Designing a nanobody against an ArsR family regulator

The site on this target, an ArsR family transcriptional regulator from Microbacteriaceae, mixes oily side chains with polar and positively charged ones across helix and strand. A binder has to cover the oily surface without burying polar groups that lack a partner. None of these nanobodies has been made or tested, so all structures and binding effects are predictions.

Target sequence: MAALSQRLAAIASPQRMRIIAELMTGETHVSELARRVGMSRALLYMHLTKLQEAGFIHGHLALSEDGKALKLFELSDFSITITPASIAAALPEENEQ

Starting nanobody: DVQLVESGGGLVQPGGSLRLSCAASGDVSSDDTMGWYRQAPGKQRELVATIMGRTLPLYADSVKGRFTISRDNAKNTVYLQMNSLRPEDTAVYYCNAEVEGDGGDDENYWGQGTLVTVSS

The predicted pose of the binder on its target:
Amino acid sequence: MAALSQRLAAIASPQRMRIIAELMTGETHVSELARRVGMSRALLYMHLTKLQEAGFIHGHLALSEDGKALKLFELSDFSITITPASIAAALPEENEQ
Amino acid sequence: DVQLVESGGGLVQPGGSLRLSCAASGDVSSDDTMGWYRQAPGKQRELVATIMGRTLPLYADSVKGRFTISRDNAKNTVYLQMNSLRPEDTAVYYCNAEVEGDGGDDENYWGQGTLVTVSS
Repeated sequence: MAALSQRLAAIASPQRMRIIAELMTGETHVSELARRVGMSRALLYMHLTKLQEAGFIHGHLALSEDGKALKLFELSDFSITITPASIAAALPEENEQ
Repeated sequence: DVQLVESGGGLVQPGGSLRLSCAASGDVSSDDTMGWYRQAPGKQRELVATIMGRTLPLYADSVKGRFTISRDNAKNTVYLQMNSLRPEDTAVYYCNAEVEGDGGDDENYWGQGTLVTVSS
């Protein structure tokens, strides 16, 4: 499970917020996602990596009728509530301190 | 023009491990997708794993947790680490490169394949 700070950093980007918004319509092929958000493949892959490592999205492989790989991404379940209390509860504890 | 050369196949006991390599030559960039497919006798080719760019892997459900795909862009080589092998993993494994073509369509290139046999 990714730490809260890592998860917040992953979505502290308008581009990654846009990717999340586009995935609200459901599972989306990576090529279509790149087209919808207006990103090059290289840039999209970097953003998807950050989102996946932070636990906001996940992907899977399917095979098209033509035998080609379909690389599909969708949102993982998440809900993050930010209050002083939830932030304090998420801090890593130091031993003896 | 793209050539793909697989290596690392062989005979292994169930539960064993193998590492496949695929060296690409020609115009495959670090932004392209590389991957592995496999085909058992009498069956359709199936997708095993892909890596999009350097860092974004995806896996078929049947191999998740057992196989790891990785890529060395400096050598233009993709690897498949196969652990906890089972007899149903027996197949010819093919390397694939998906190179972006005009109009956003990918051009697919294939290696000749390397045989993996998992048998006691």

Residues are numbered sequentially along each chain, without an antibody numbering scheme. Each candidate is built from, and compared with, the best design so far, called the parent.

1. Do L56Q and L58Q improve complementarity with the target? Prediction: no, binding worsens greatly. In the parent's CDR2, Leu56 rests against target Tyr45, Leu48 and Phe73, and Leu58 against target Gly59, Leu61, Lys71 and Phe73. With two glutamines, no reliable complex emerges. Polar amides probably suit this largely hydrophobic surface poorly, though the two edits cannot be separated.

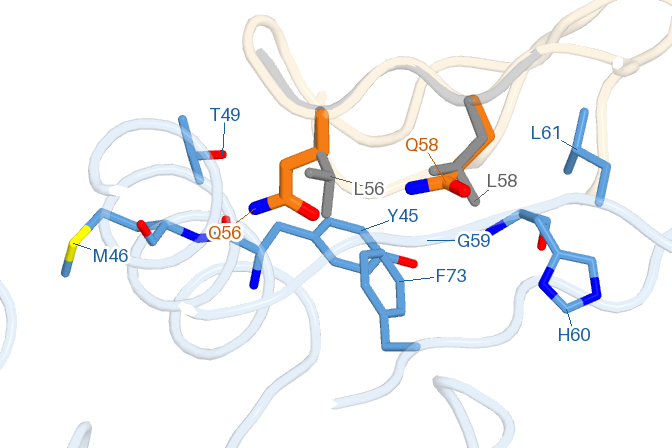
L56Q and L58Q overlaid on the parent's pose, with old side chains gray, new ones orange and target residues, including Tyr45, Leu61 and Phe73, blue. Only one of the repeated predictions is pictured each time, with dashes for its possible hydrogen bonds; only those that persist from model to model count as bonds in the text.

2. Would swapping the parent for the D31N, L56I, Y59F, E98D candidate improve our hit? Prediction: no, a large setback. The candidate has no dependable pose. In the parent, CDR1 Asp31 touches target Ala42, CDR3 Glu98 forms a salt bridge with target Lys71, and binder Tyr59 grazes target Leu61. These edits look conservative, but a shorter acid might miss the lysine, and isoleucine branches differently from leucine.

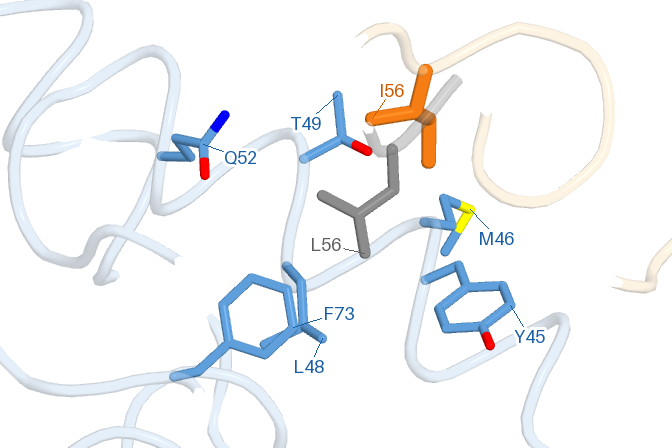
L56I beside target Tyr45, Leu48 and Phe73.

3. Does L58V weaken the interaction with the target? Prediction: yes, it weakens it greatly. This edit alone leaves the binding position uncertain. Valine is hydrophobic but a carbon shorter than leucine, so it probably cannot fill the space among target Gly59, Leu61, Lys71 and Phe73.

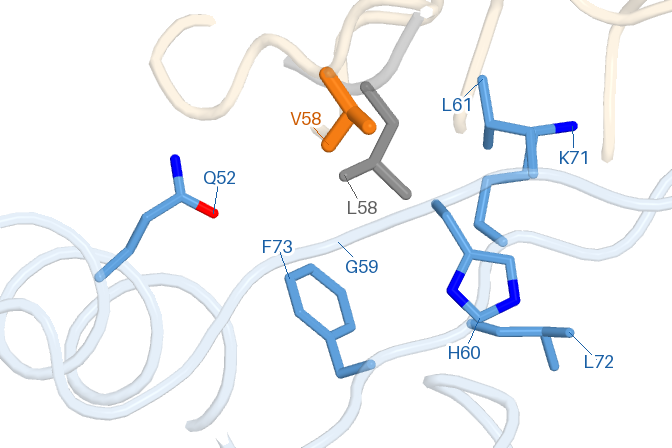
L58V beside target Gly59, Leu61, Lys71 and Phe73.

4. Do T50N and M52V improve the fit at the interface? Prediction: no, binding is much worse. In the parent's CDR2, Thr50 only brushes target Leu61 and Lys71, while Met52 reaches target Val30, Tyr45, Lys71 and Phe73. The candidate cannot be placed with confidence. Losing methionine's long, flexible chain is a plausible cause, but asparagine may contribute.

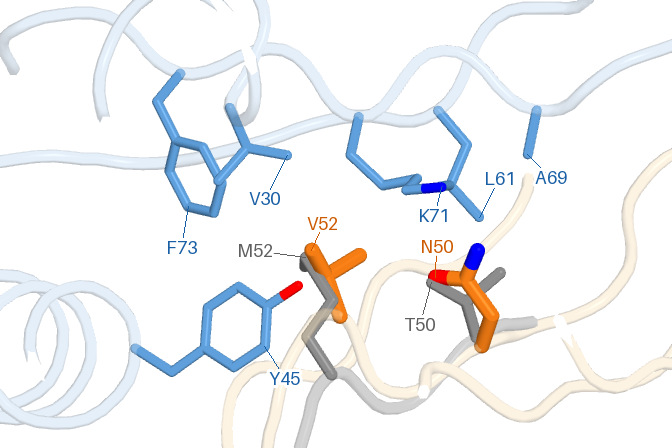
T50N and M52V overlaid on the parent's pose, near target Tyr45, Leu61, Lys71 and Phe73.

5. Would the N108L candidate be a better hit than the parent? Prediction: yes, an improvement. CDR3 Asn108 has no stable contact, whereas leucine lies against target Lys68, presumably along its hydrocarbon stem. Binder framework Leu47 also gains target Ala62 and Leu63, and binder Thr50 settles onto target Leu61. This candidate becomes the parent.

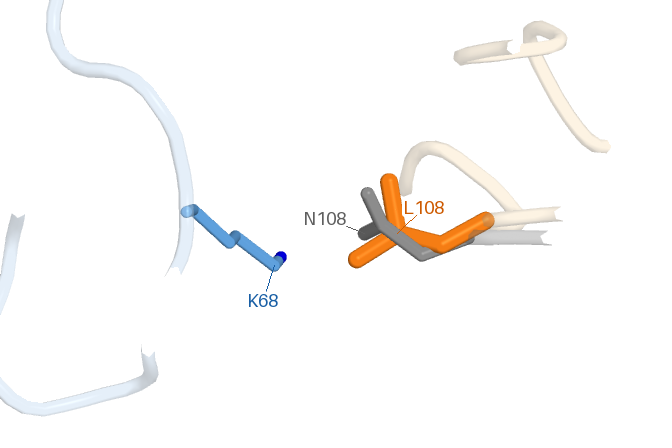
N108L beside target Lys68.

6. Do M52L, L56I, L58N and Y59S weaken the interaction? Prediction: yes, severely. No trustworthy pose remains. The edits reshape binder Met52 and Leu56, which both cover target Tyr45 and Phe73, and put small polar residues where binder Leu58 and Tyr59 meet target Leu61. Disrupted CDR2 packing is the likely cause.

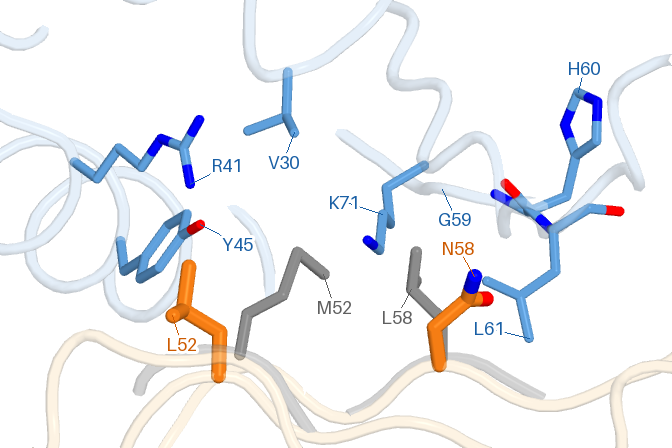
M52L and L58N overlaid on the parent's pose, near target Tyr45, Leu61 and Lys71.

7. Do D31E, L56M, L58F and Y59M improve complementarity? Prediction: no, binding worsens greatly. The complex is too uncertain to show new contacts. Both CDR2 leucines stay hydrophobic, so the surface around target Phe73 may demand a particular shape as well. The longer acid near target Ala42 and the loss of binder Tyr59 could also matter.

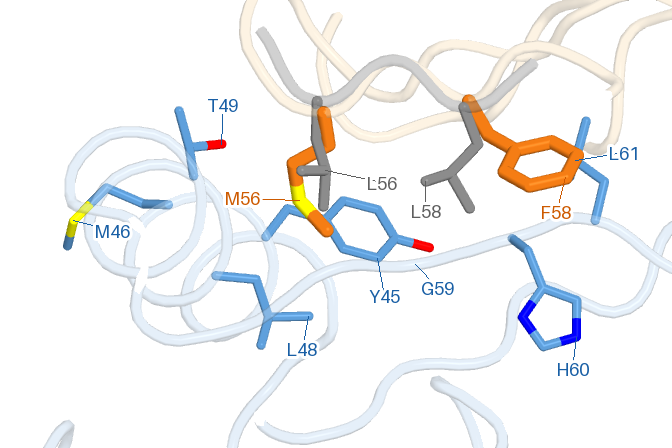
L56M and L58F overlaid on the parent's pose, near target Tyr45, Leu48 and Leu61.

8. Would replacing the parent with the L58F, Y59D candidate improve our hit? Prediction: no, a major setback. Again the binder finds no convincing placement. Phenylalanine may be too bulky for leucine's niche between target Leu61 and Phe73, although the aspartate introduced near target Leu61 is another possible cause.

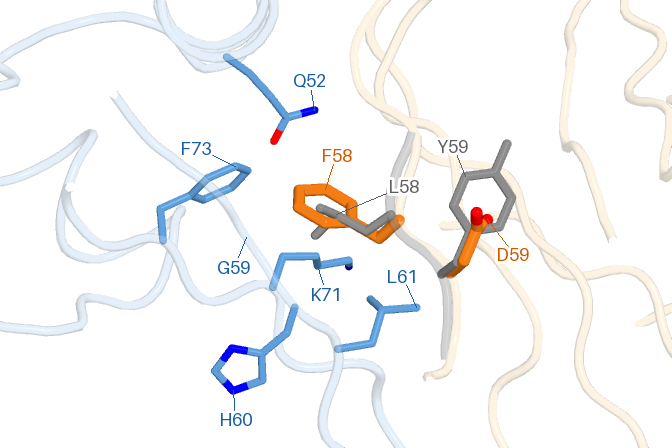
L58F and Y59D overlaid on the parent's pose, near target Gly59, Leu61 and Phe73.

9. Do T50Y and D102E weaken the interaction? Prediction: no, it tightens greatly. Binder Thr50 covers only target Leu61, while tyrosine spreads over target Leu61, Ala69 and Lys71. CDR3 position 102 has no lasting contact with either acid, so the ring is the likelier source of the gain. The backbone of binder Gly104 gains a hydrogen bond to target Arg41. Binder Tyr37 loses its bond to the target's Ala69 backbone, and binder Leu108 leaves target Lys68. Both edits pass to the new parent.

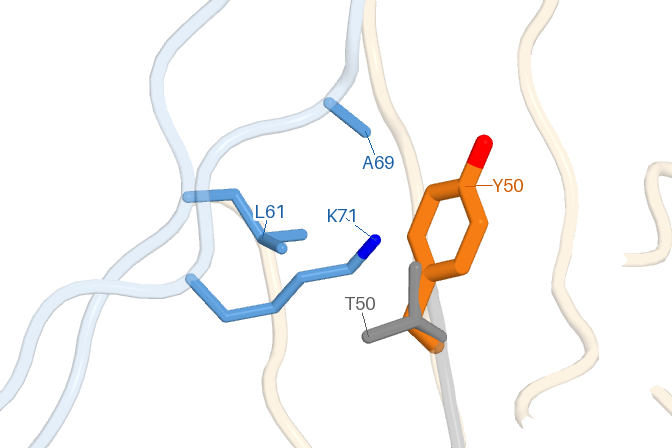
T50Y beside target Leu61, Ala69 and Lys71.

10. Do R54P, T55S, P57T and G103D improve the fit? Prediction: yes, binding improves. Binder positions 54 and 103 make no stable contacts before or after. Binder Ser55 gives up threonine's hydrogen bond to target Thr49, and binder Thr57 keeps proline's backbone bond to target Gln52. Elsewhere, CDR1 Thr33 gains a hydrogen bond to target Tyr45, and binder Leu108 returns to target Lys68. The benefit may be indirect, through loop shape. All four edits are carried forward.

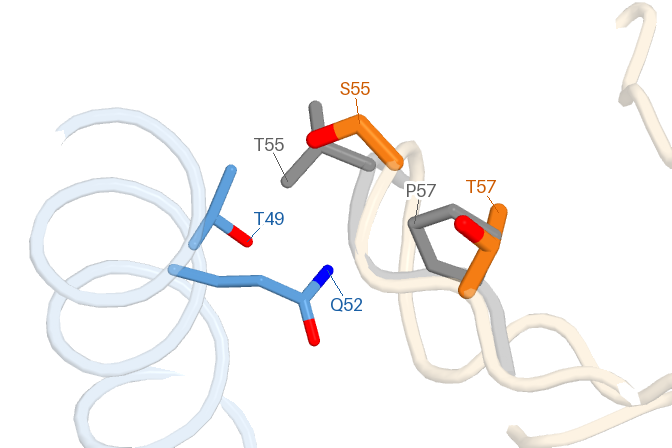
T55S and P57T beside target Thr49 and Gln52.

11. Would the G53S, L58D, Y59F, G104Y candidate be a better hit? Prediction: no, a large setback. Its pose is unresolved. Aspartate puts a charge into the mostly oily niche of binder Leu58. Replacing binder Gly53, which skims target Tyr45, and Gly104, whose backbone binds target Arg41, may also restrict the loops.

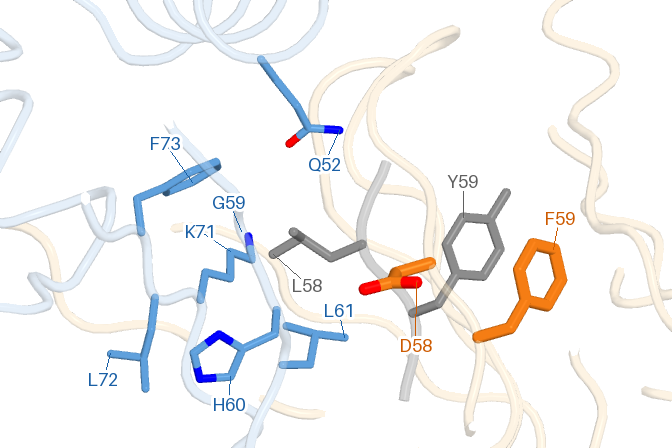
L58D and Y59F near target Gly59, Leu61, Lys71 and Phe73.

12. Do Y50L and S55K weaken the interaction? Prediction: yes, they weaken it. Binder Leu50 keeps target Leu61 and Lys71 but misses Ala69. Binder Lys55 adds packing against target Thr49 and a salt bridge to target Glu53, yet the hydrogen bonds from binder Thr33 and Gly104 disappear. The new ion pair apparently does not repay these losses.

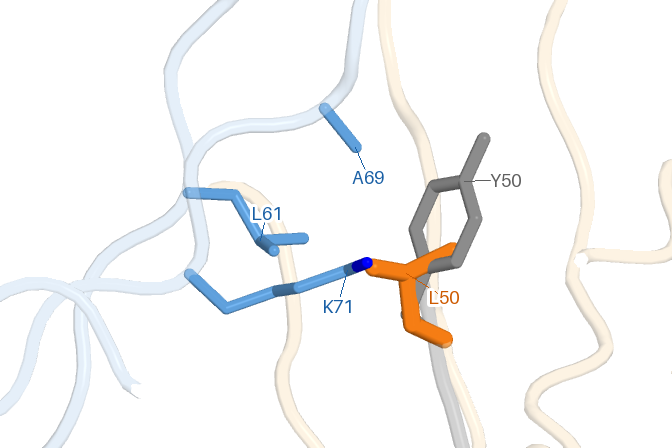
Y50L beside target Leu61, Ala69 and Lys71.

13. Does V99I improve complementarity? Prediction: no, binding is essentially unchanged. Neither side chain at this CDR3 position makes steady contact, so the extra carbon probably has no target surface to cover. The parent keeps valine.

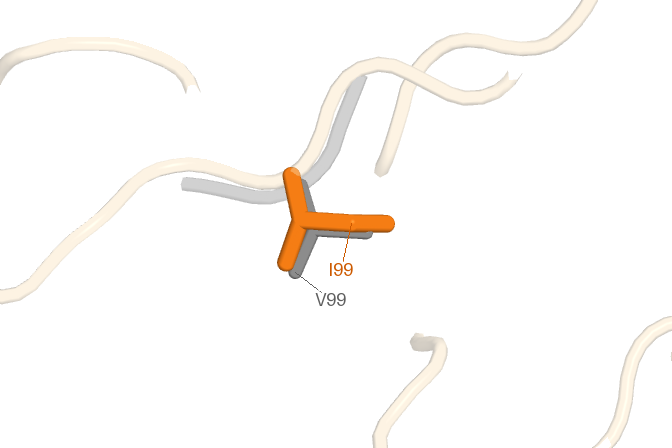
V99I, with no target residue close enough to draw.

14. Would swapping in the Y50W, G53Y candidate improve our hit? Prediction: no, a major setback. Tryptophan touches the same three target residues as binder Tyr50, while binder Tyr53 only grazes target Tyr45 and Met46. Binder Leu56 gains target Gln52, but it and Thr33 lose target Tyr45, and binder Asp31 loses target Ala42. The added bulk may push the loops off the helix, though either ring could be responsible.

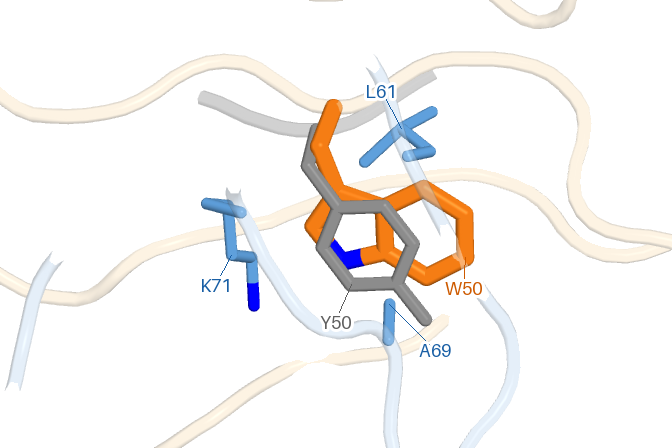
Y50W beside target Leu61, Ala69 and Lys71.

15. Do T33F and Y50I weaken the interaction? Prediction: yes, greatly. Binder Phe33 meets target Val30, Arg41, Tyr45 and Lys71 but cannot form threonine's hydrogen bond to Tyr45. Binder Ile50 misses target Ala69, and binder Gly104 loses its bond to target Arg41. Touching more residues does not appear to compensate for what is lost.

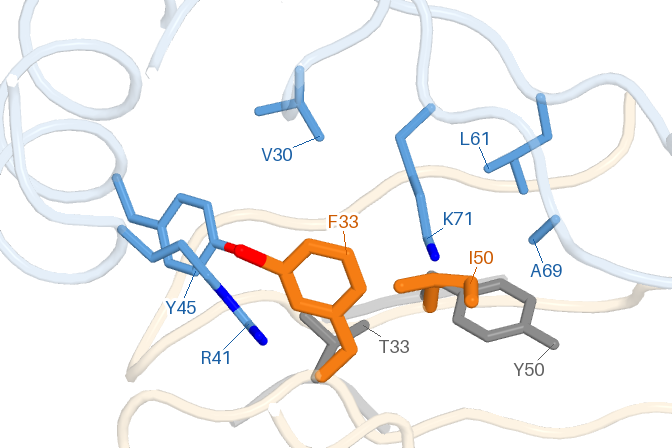
T33F and Y50I near target Arg41, Tyr45, Leu61 and Lys71.

16. Do S29T, Y50T, V99I and L108N improve the fit? Prediction: no, binding worsens. Binder positions 29 and 99 stay without firm contacts, so the two reversions to starting residues are the likelier causes. Binder Thr50 holds only target Lys71, and binder Asn108 releases target Lys68. Binder Leu47 also loses target Ala62 and Leu63, and binder Thr57 loses its backbone bond to target Gln52.

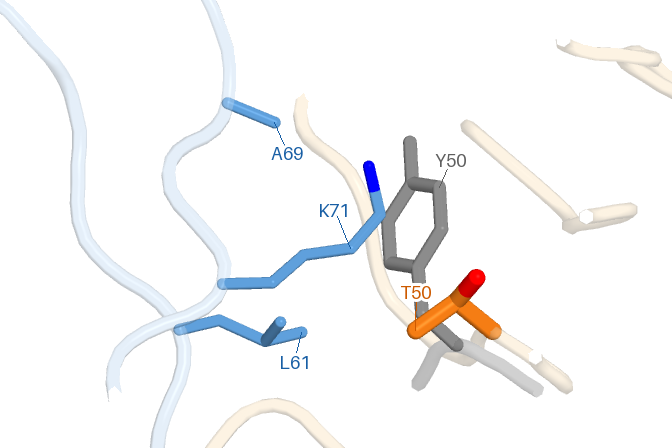
Y50T beside target Leu61, Ala69 and Lys71.

17. Would the D31Q, L56I, T57D, E100Q candidate make a better hit? Prediction: no, a large setback. Binder Gln31 and Gln100 retain contact with target Ala42 and Arg41, respectively. Binder Ile56 loses target Thr49, and binder Asp57 loses the backbone bond to target Gln52. Binder Tyr37 gains a bond to the target's Ala69 backbone, but binder Gly104 lets go of target Arg41. Removing an acid beside that arginine may add to the cost.

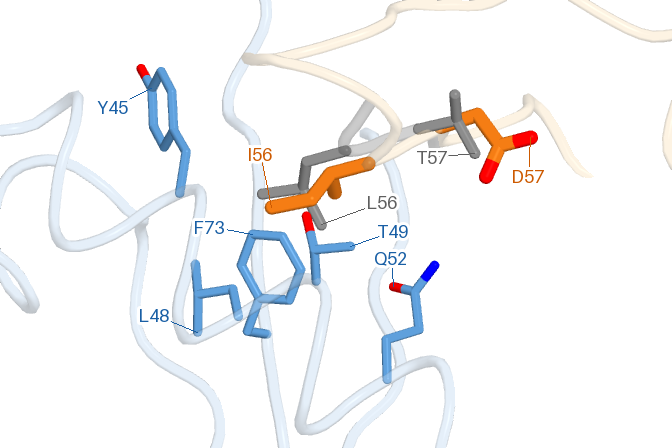
L56I and T57D near target Tyr45, Thr49, Gln52 and Phe73.

18. Do D31G, G53A, L56S and E98L weaken the interaction? Prediction: yes, severely. No credible complex forms. The edits remove the side chain touching target Ala42, add a methyl near target Tyr45, shrink the leucine covering target Leu48 and Phe73, and take away the acid paired with target Lys71. Their separate costs are unknown.

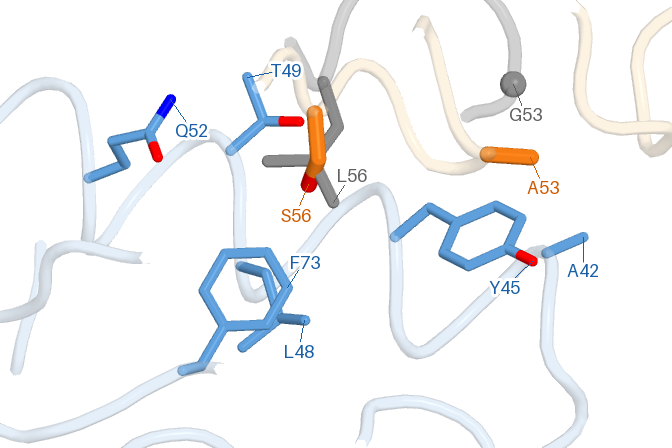
G53A and L56S overlaid on the parent's pose, near target Tyr45, Leu48 and Phe73.

19. Does T33L improve complementarity? Prediction: no, binding worsens greatly. Leucine lies against target Tyr45 and Lys71 but lacks threonine's hydrogen bond to Tyr45. Binder Gly104 loses target Arg41, although binder Tyr37 gains bonds to the target backbone at Gly67 and Ala69. Together with the phenylalanine result, this lone edit suggests that position 33 suits a small polar side chain.

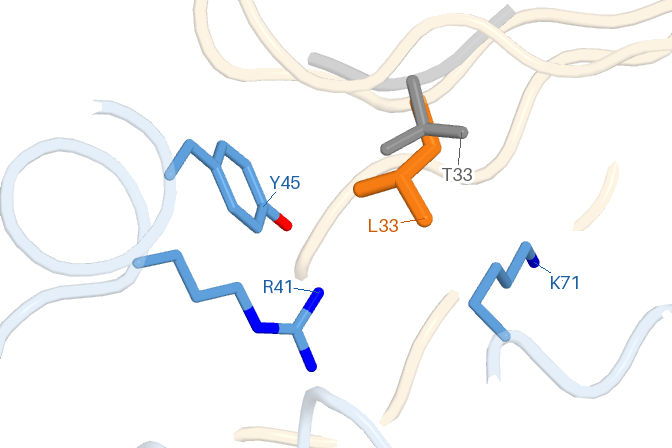
T33L beside target Arg41, Tyr45 and Lys71.

The best design overall is candidate 10, which carries T50Y, R54P, T55S, P57T, D102E, G103D and N108L. It has a confidently modelled interface and is predicted to bind far better than the starting nanobody.

Final sequence: DVQLVESGGGLVQPGGSLRLSCAASGDVSSDDTMGWYRQAPGKQRELVAYIMGPSLTLYADSVKGRFTISRDNAKNTVYLQMNSLRPEDTAVYYCNAEVEGEDGDDELYWGQGTLVTVSS

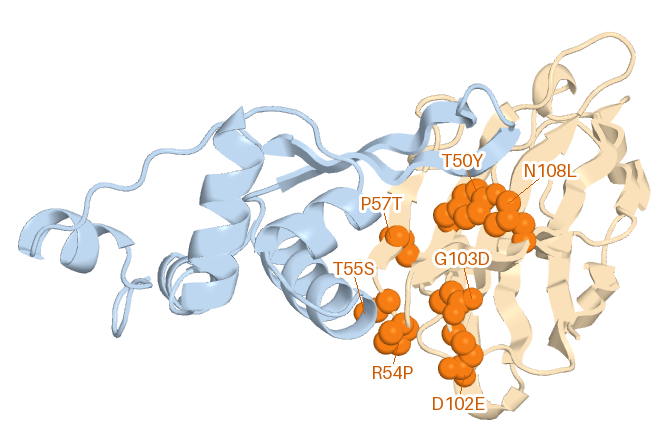
The final complex, with the target pale blue, the binder pale orange and side chains that differ from the start as orange spheres.

What does this target want from a binder? The predictions favor a closely fitted hydrophobic core, with binder Met52, Leu56 and Leu58 covering target Tyr45, Leu48, Leu61 and Phe73. Every candidate that alters one of these three fares far worse, although only Leu58 is changed alone. Along the target's strands, they favor tyrosine at binder position 50 to span Leu61, Ala69 and Lys71, leucine at 47 against Leu61, Ala62, Leu63 and Ala69, and leucine at 108 against Lys68.

Around that core, the favored design pairs binder Glu98 with target Lys71, and binder Asp106 with target Arg41, with binder Glu100 alongside. It keeps a small hydroxyl side chain at binder position 33 for target Tyr45, and backbone hydrogen bonds from binder Thr57 and Gly104 to target Gln52 and Arg41. The predictions argue against polar or reshaped replacements for the core leucines, large hydrophobic residues at binder position 33, and accepting a new contact at the price of established hydrogen bonds.